# Nanobody edits against an ACT domain-containing protein

The target was an ACT domain-containing protein from Hyphomicrobiales.

Target sequence: MTGKTSLQDLLASMEPVLIDGEFAFATVDGIPDTIVPLMSFREKEGITIIADIGQLEAAGVAYSFRCRQITLNVHSSLEAVGFLAAITACLSEAGMGVNPISAFYHDHLFIAEQNAAEALARLRALSRQSGV

Starting nanobody, numbered sequentially rather than by an antibody scheme: QVQLQESGGGLVQAGGSLRLSCTASGRTSIIGAMGWFRQAPGKDREFVAAIIWNSGVTDNAGSVKGRFTISRDNAKNTVYLQMNSLKPEDTAVYYCAAIQGGPLRDEDRYLYWGQGTQVTVSS

Co-folded model of the target and the binder:
Amino acid sequence: MTGKTSLQDLLASMEPVLIDGEFAFATVDGIPDTIVPLMSFREKEGITIIADIGQLEAAGVAYSFRCRQITLNVHSSLEAVGFLAAITACLSEAGMGVNPISAFYHDHLFIAEQNAAEALARLRALSRQSGV
Amino acid sequence: QVQLQESGGGLVQAGGSLRLSCTASGRTSIIGAMGWFRQAPGKDREFVAAIIWNSGVTDNAGSVKGRFTISRDNAKNTVYLQMNSLKPEDTAVYYCAAIQGGPLRDEDRYLYWGQGTQVTVSS
């Protein structure tokens, strides 16, 4: 039961925060100097980036999946088990997809713009349920 | 899968106008932008203009700036290329294309293409 207690502790303390700004996904061969991406990931086809929509448009870069960022304001281990699974299951039950990014200190969720408010509410409810 | 259907090509005298249309169908939710490319006989295909699907921000090649205008009708999933002050050097096959994401001028990033429509400008 110790692993589930650790998961419960992470869920109870995760403190979801909706970050200001509007973001989207794109792919480039090189990141334009005018773009400061939130995330970059090199693939065979190019560099995937998540960036501010205004920066993408100013650089003449088409984009997909207009989204908002929810940061889980807890320091989770990169070796944590089940945390993102619980998050994605919670949102999937409401029919919402999510693009999680596991960064060094926090997990960040990129959620379709129209779903962000509901996603935040559901994550907060999950956190409260886990607090017992 | 996105399908693109072009129309509006033809023969026109120098100084004249044409309006090209391109209607998208299928999984149009994945379209980040639509654009027009052209290929003159014996030349490489070149960028003409593009429009970002959700915002309407446009990019036009220098050779057509001020003469060509790209626009869109969201309700019809259609983009238009209004070509004014046509010159014989505008003679080409014009291709509509769609890109999910990436630099608007990068032809290699456009995954969906129409069959092309011939524009011929006579002197």

All structures, and every gain or loss of binding, were computed rather than measured.

## I52G

Binder Ile52, in CDR2, packed against target Glu57 and Tyr63. The glycine mutant was predicted to be a far worse binder. It could not be placed reliably on the target, which suggests that the lost hydrophobic side chain had helped to seat CDR2.

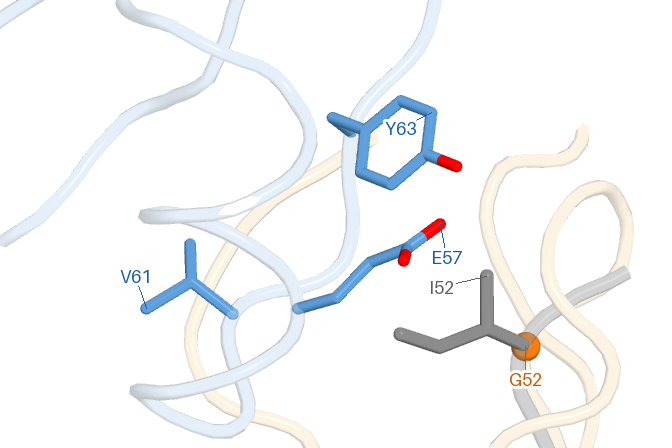
I52G, with the old side chain in gray, the new residue in orange and target Glu57, Val61 and Tyr63 in blue. Each close-up shows one of several predicted models, with close polar atoms joined by dashes; the text counts only contacts that most of the models share.

## P103L

Binder Pro103, in CDR3, rested on target Val28. P103L was a predicted improvement and became the running best. The leucine lay against target Val61 instead. Its longer side chain may have reached this nonpolar surface more easily, or losing the proline ring may have relaxed the loop.

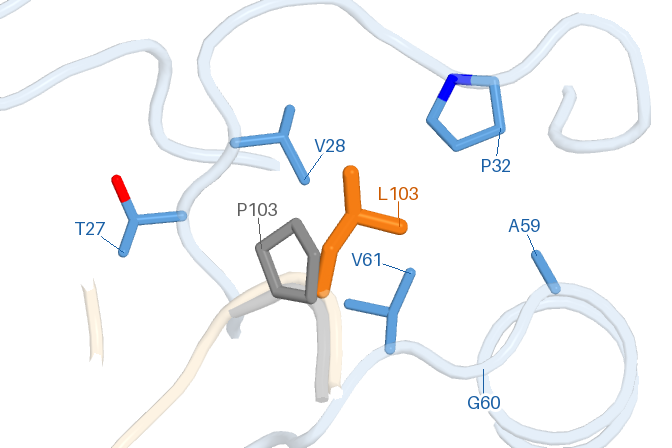
P103L near target Thr27, Val28, Gly60 and Val61.

## G102I

Binder Gly102, in CDR3, shared a backbone-to-backbone hydrogen bond with target Ala62. Engineered into the running best, G102I greatly loosened predicted binding. No dependable binding mode emerged. Two backbones this close probably left little room for a branched side chain.

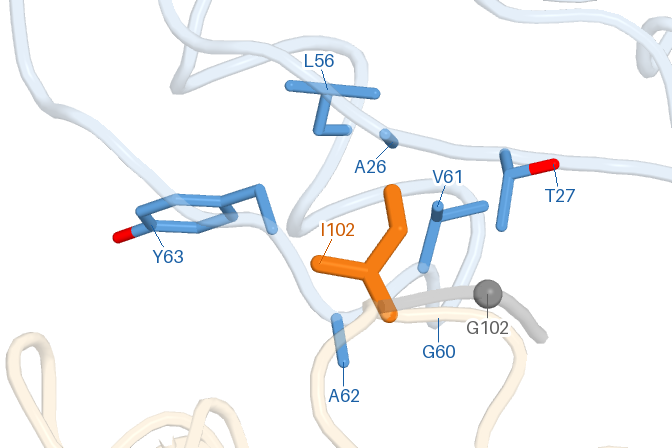
G102I laid onto the running best's pose, near target Ala26, Thr27, Ala62 and Tyr63.

## S55A

Binder Ser55, in CDR2, hydrogen-bonded to target Glu57. With alanine there, binding was expected to be severely compromised. The mutant's position on the target was uncertain. Alanine is serine without its hydroxyl, so losing the donor to the carboxylate was the likely cause.

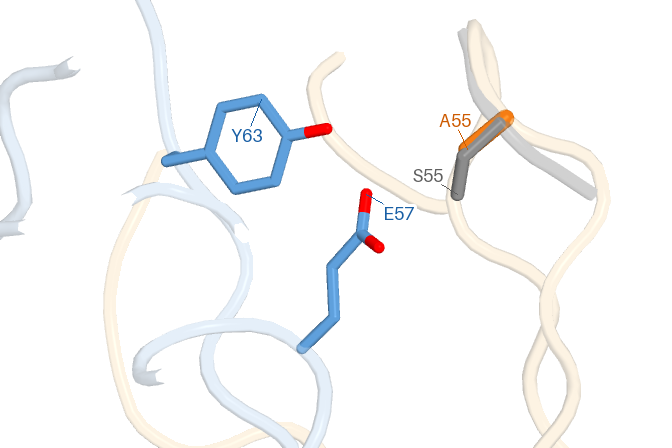
S55A laid onto the running best's pose, beside target Glu57 and Tyr63.

## S55N

This edit replaced binder Ser55, the partner of target Glu57, with an amide-bearing residue. The prediction was a much poorer binder, with no well-defined complex. Asparagine can also donate hydrogen bonds, so a donor alone was apparently insufficient, and its reach and orientation probably mattered.

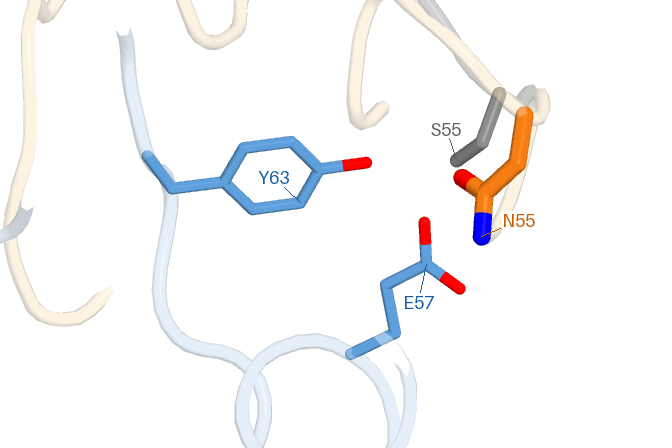
S55N beside target Glu57 and Tyr63.

## L104N

Binder Leu104, in CDR3, packed against target Gly60 and Ala62, and its backbone hydrogen-bonded to that of Gly60. L104N was computed to be a major setback, and the mutant's contacts could not be established. Asparagine is about the size of leucine, but its polar amide was probably a poor cover for these small, nonpolar residues.

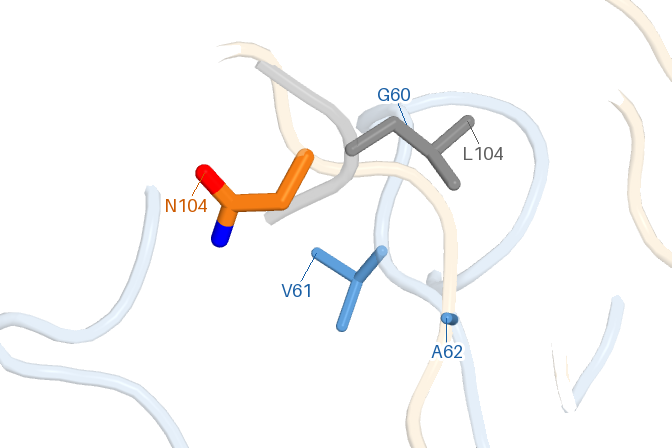
L104N overlaid on the running best's pose, with target Gly60, Val61 and Ala62.

## D106K

Binder Asp106, in CDR3, sat close to the likewise negative target Asp29. Introducing lysine weakened predicted binding, even though Lys106 formed a salt bridge with Asp29. The contacts did not explain this result. One possibility is that lysine competed with binder Arg109, which already paired with that aspartate.

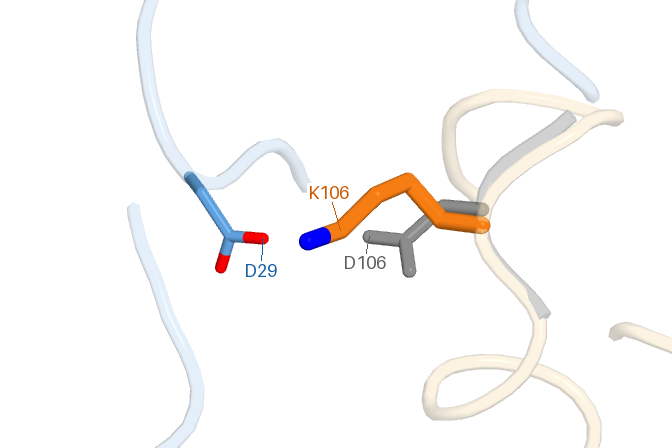
D106K beside target Asp29.

## G102K

Lysine replaced binder Gly102, whose backbone was bonded to that of target Ala62. Binding was predicted to suffer badly, and no trustworthy arrangement of the two proteins was found. A flexible, unbranched side chain fared as poorly as isoleucine, suggesting that the problem went beyond branching.

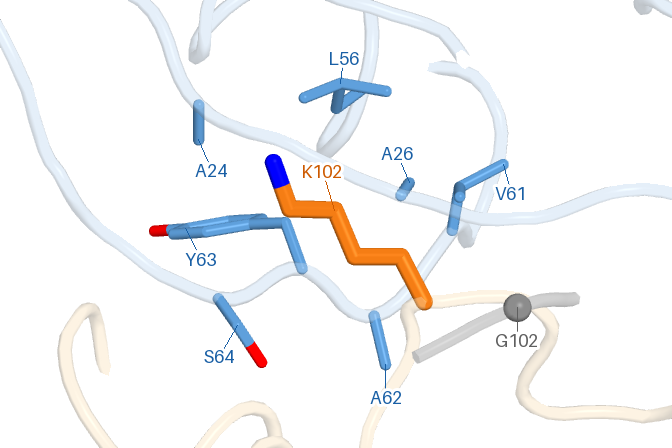
G102K overlaid on the running best's pose, near target Ala26, Leu56, Ala62 and Tyr63.

## R109V

Binder Arg109, in CDR3, made a salt bridge with target Asp29 and a hydrogen bond to the backbone of target Glu45. The valine mutant was modelled as a far weaker binder. Val109 held no consistent contact with the target, being presumably too short and nonpolar for either interaction. A new backbone hydrogen bond between binder Gly102 and target Thr27 did not make up for the loss.

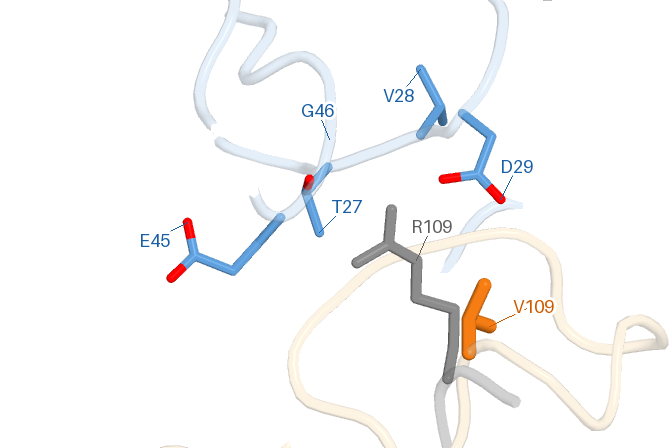
R109V with target Thr27, Asp29 and Glu45.

## I30S

Binder Ile30, in CDR1, only grazed target Ser64. I30S was predicted to be about a wash and was not carried forward. Serine made the same marginal contact, so this position probably contributed little to the interface.

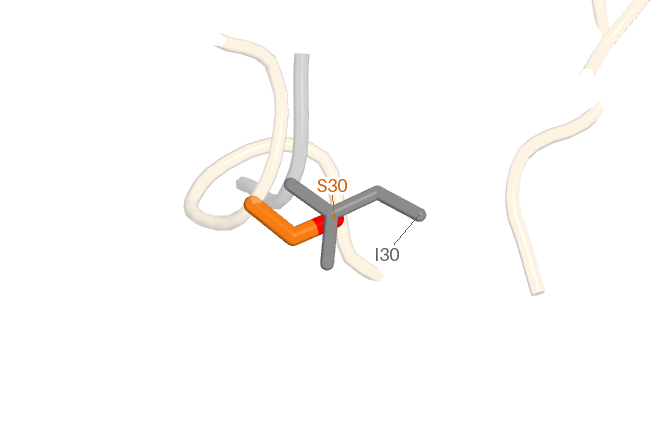
I30S, with no target residue near enough to draw.

## S55R

Binder Ser55 still supplied its hydrogen bond to target Glu57. Built into the running best, S55R tightened predicted binding, and it was kept alongside P103L.

Arg55 both lay along target Glu57 and formed a salt bridge with it, while neighbouring binder Asn54 gained packing and a hydrogen bond with target Tyr63. Arginine's reach and positive charge, which alanine and asparagine lack, probably let it replace serine's bond with a fuller interaction.

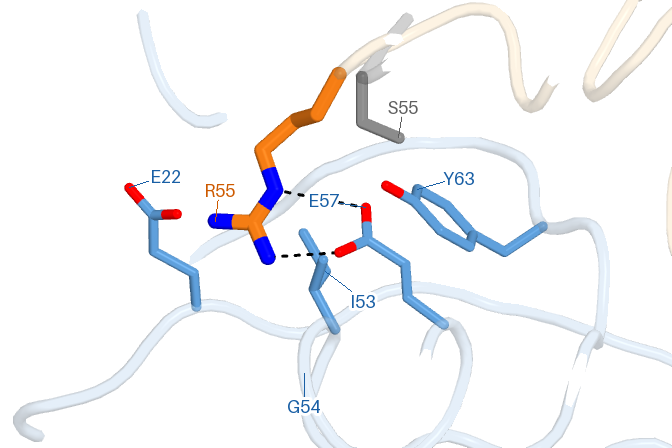
S55R among target Glu22, Ile53, Glu57 and Tyr63.

## G102S

This edit put a small polar side chain on binder Gly102, at its backbone link to target Ala62. Binding was expected to be heavily impaired, and the mutant had no convincing docked position. Since even serine was not tolerated, the site probably needed glycine's minimal size or the unusual backbone angles it allows.

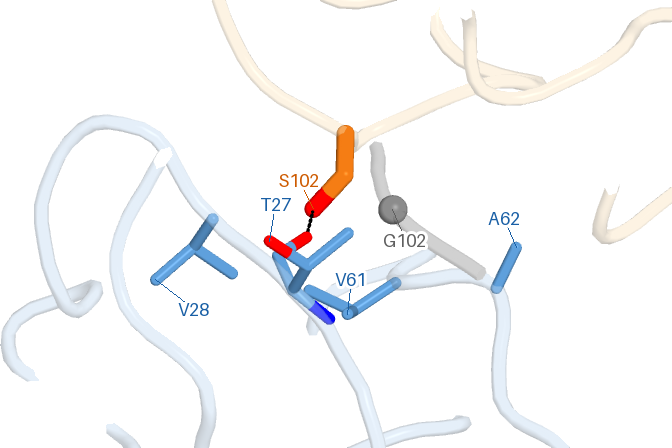
G102S near target Thr27, Val28, Val61 and Ala62.

## V57L

Binder Val57, in CDR2, leaned on target Glu57. The leucine mutant came out as a far worse binder in the prediction, with no reliable contacts to inspect. Leucine is also hydrophobic, but it is longer and branches farther out, so it may have crowded the glutamate that binder Ile52 and Arg55 also engaged.

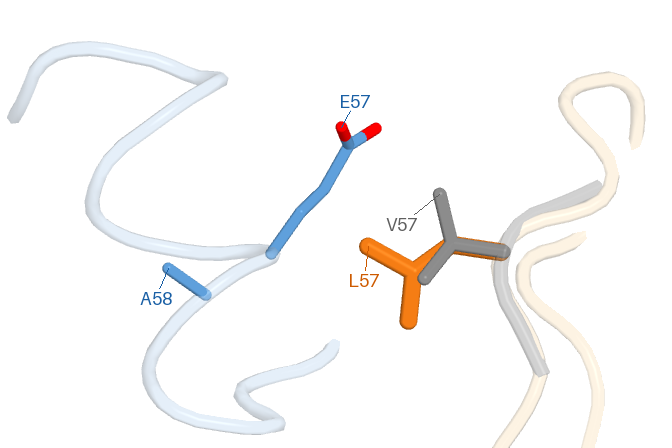
V57L laid onto the running best's pose, beside target Glu57 and Ala58.

## G102R

Arginine replaced binder Gly102, the backbone partner of target Ala62. G102R was a large predicted setback and left the geometry of the complex unresolved. Together with isoleucine, lysine and serine, it suggested that adding a side chain here was harmful whatever its chemistry.

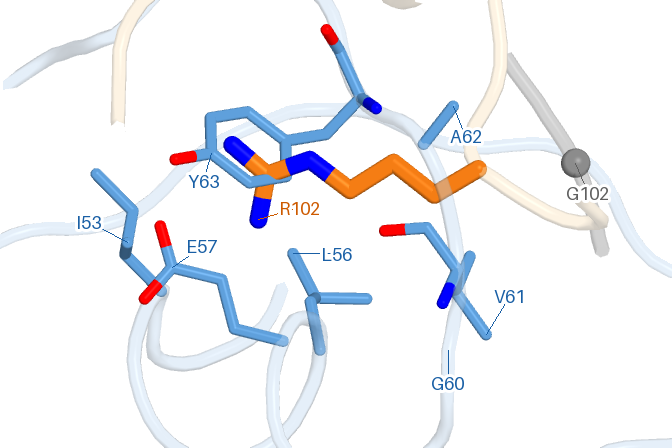
G102R overlaid on the running best's pose, near target Leu56, Glu57, Ala62 and Tyr63.

## L104A

Binder Leu104 covered target Gly60 and Ala62 and bonded to the Gly60 backbone. Trimming it to alanine sharply reduced predicted binding, and no clear placement remained. Both alanine and asparagine retain the backbone groups needed for that bond, so leucine's nonpolar bulk was probably what held the segment in place.

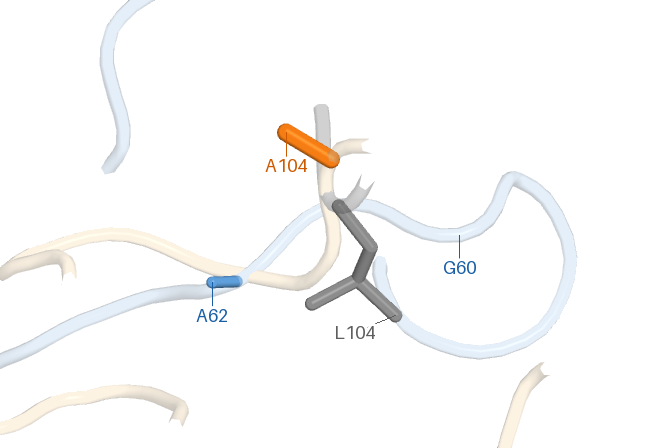
L104A laid onto the running best's pose, with target Gly60 and Ala62.

## G101N

Binder Gly101, in CDR3, made only glancing contact with target Thr27, Ala62 and Tyr63. With asparagine in its place, binding was expected to improve, and the edit joined the running best.

Asn101 packed against target Ala26 and Tyr63 and hydrogen-bonded to target Thr27 and Ser64, with a further bond to the Thr27 backbone. Elsewhere, binder Arg55 gained packing against target Ile53, while binder Ile99 lost its packing against target Ala62. The amide probably filled unused space lined with polar partners.

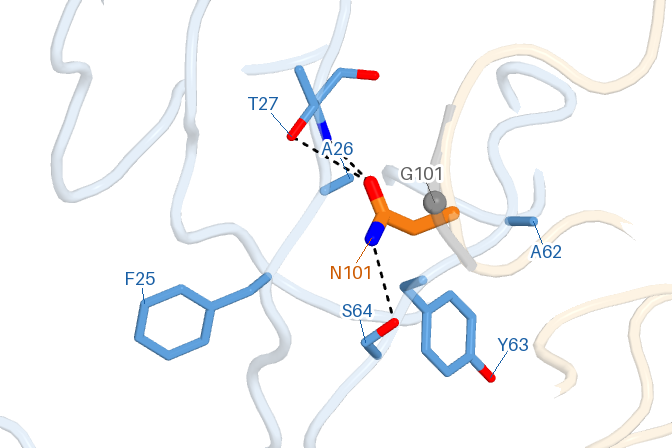
G101N among target Ala26, Thr27, Tyr63 and Ser64.

## G32I

Binder Gly32, in CDR1, lightly brushed target Ala62 and Tyr63. The isoleucine mutant was predicted to bind far less well and could not be positioned with any certainty. The added bulk may have collided with the target or disturbed the binder's own loops, so light contact was no guarantee of spare room.

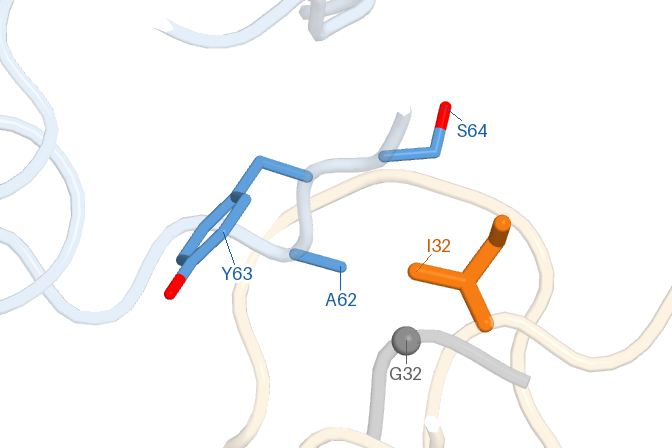
G32I near target Ala62, Tyr63 and Ser64.

## P103L/S55R/G101N

The best design overall carried these three edits. It was predicted to bind far better than the starting nanobody, and its interface was modelled with confidence.

Final sequence: QVQLQESGGGLVQAGGSLRLSCTASGRTSIIGAMGWFRQAPGKDREFVAAIIWNRGVTDNAGSVKGRFTISRDNAKNTVYLQMNSLKPEDTAVYYCAAIQNGLLRDEDRYLYWGQGTQVTVSS

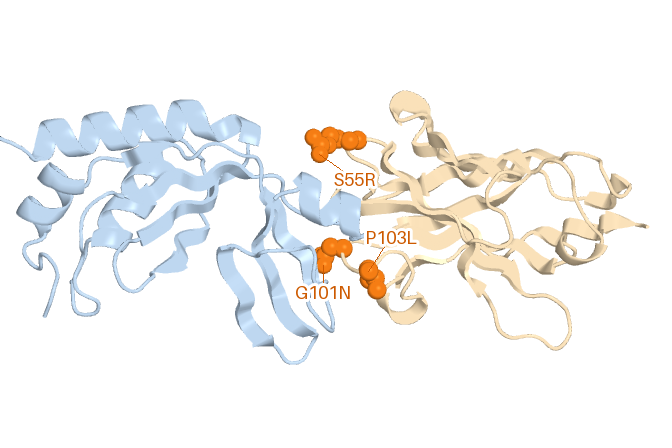
The final complex, with the target in pale blue, the binder in pale orange and the P103L/S55R/G101N side chains as orange spheres.

## What this target wanted from a binder

The predictions favored a CDR3 lying closely along the target loop from Gly60 to Ser64, held by hydrogen bonds from the backbones of binder Gln100, Gly102 and Leu104. They preferred glycine at 102, leucine's nonpolar bulk at 104, and an asparagine at 101 to bond with target Thr27 and Ser64. Leucine did better than proline at 103, although its packing against target Val61 was not among the final design's main contacts. Binder Arg109 supplied a long, positive side chain for target Asp29 and the Glu45 backbone.

In CDR2, the favored arrangement surrounded target Glu57 with the positive charge of binder Arg55 and the branched hydrophobic side chains of binder Ile52 and Val57. Ile52 also met target Tyr63, and polar binder Asn54, never itself edited, bonded to target Tyr63 and Arg66 in the final model.

On the binder, the predictions argued against any tested side chain at 102, bulk at 32, glycine at 52, alanine or asparagine at 55 or 104, leucine at 57, and a short nonpolar residue at 109. They also disfavored lysine at 106, despite the salt bridge it made.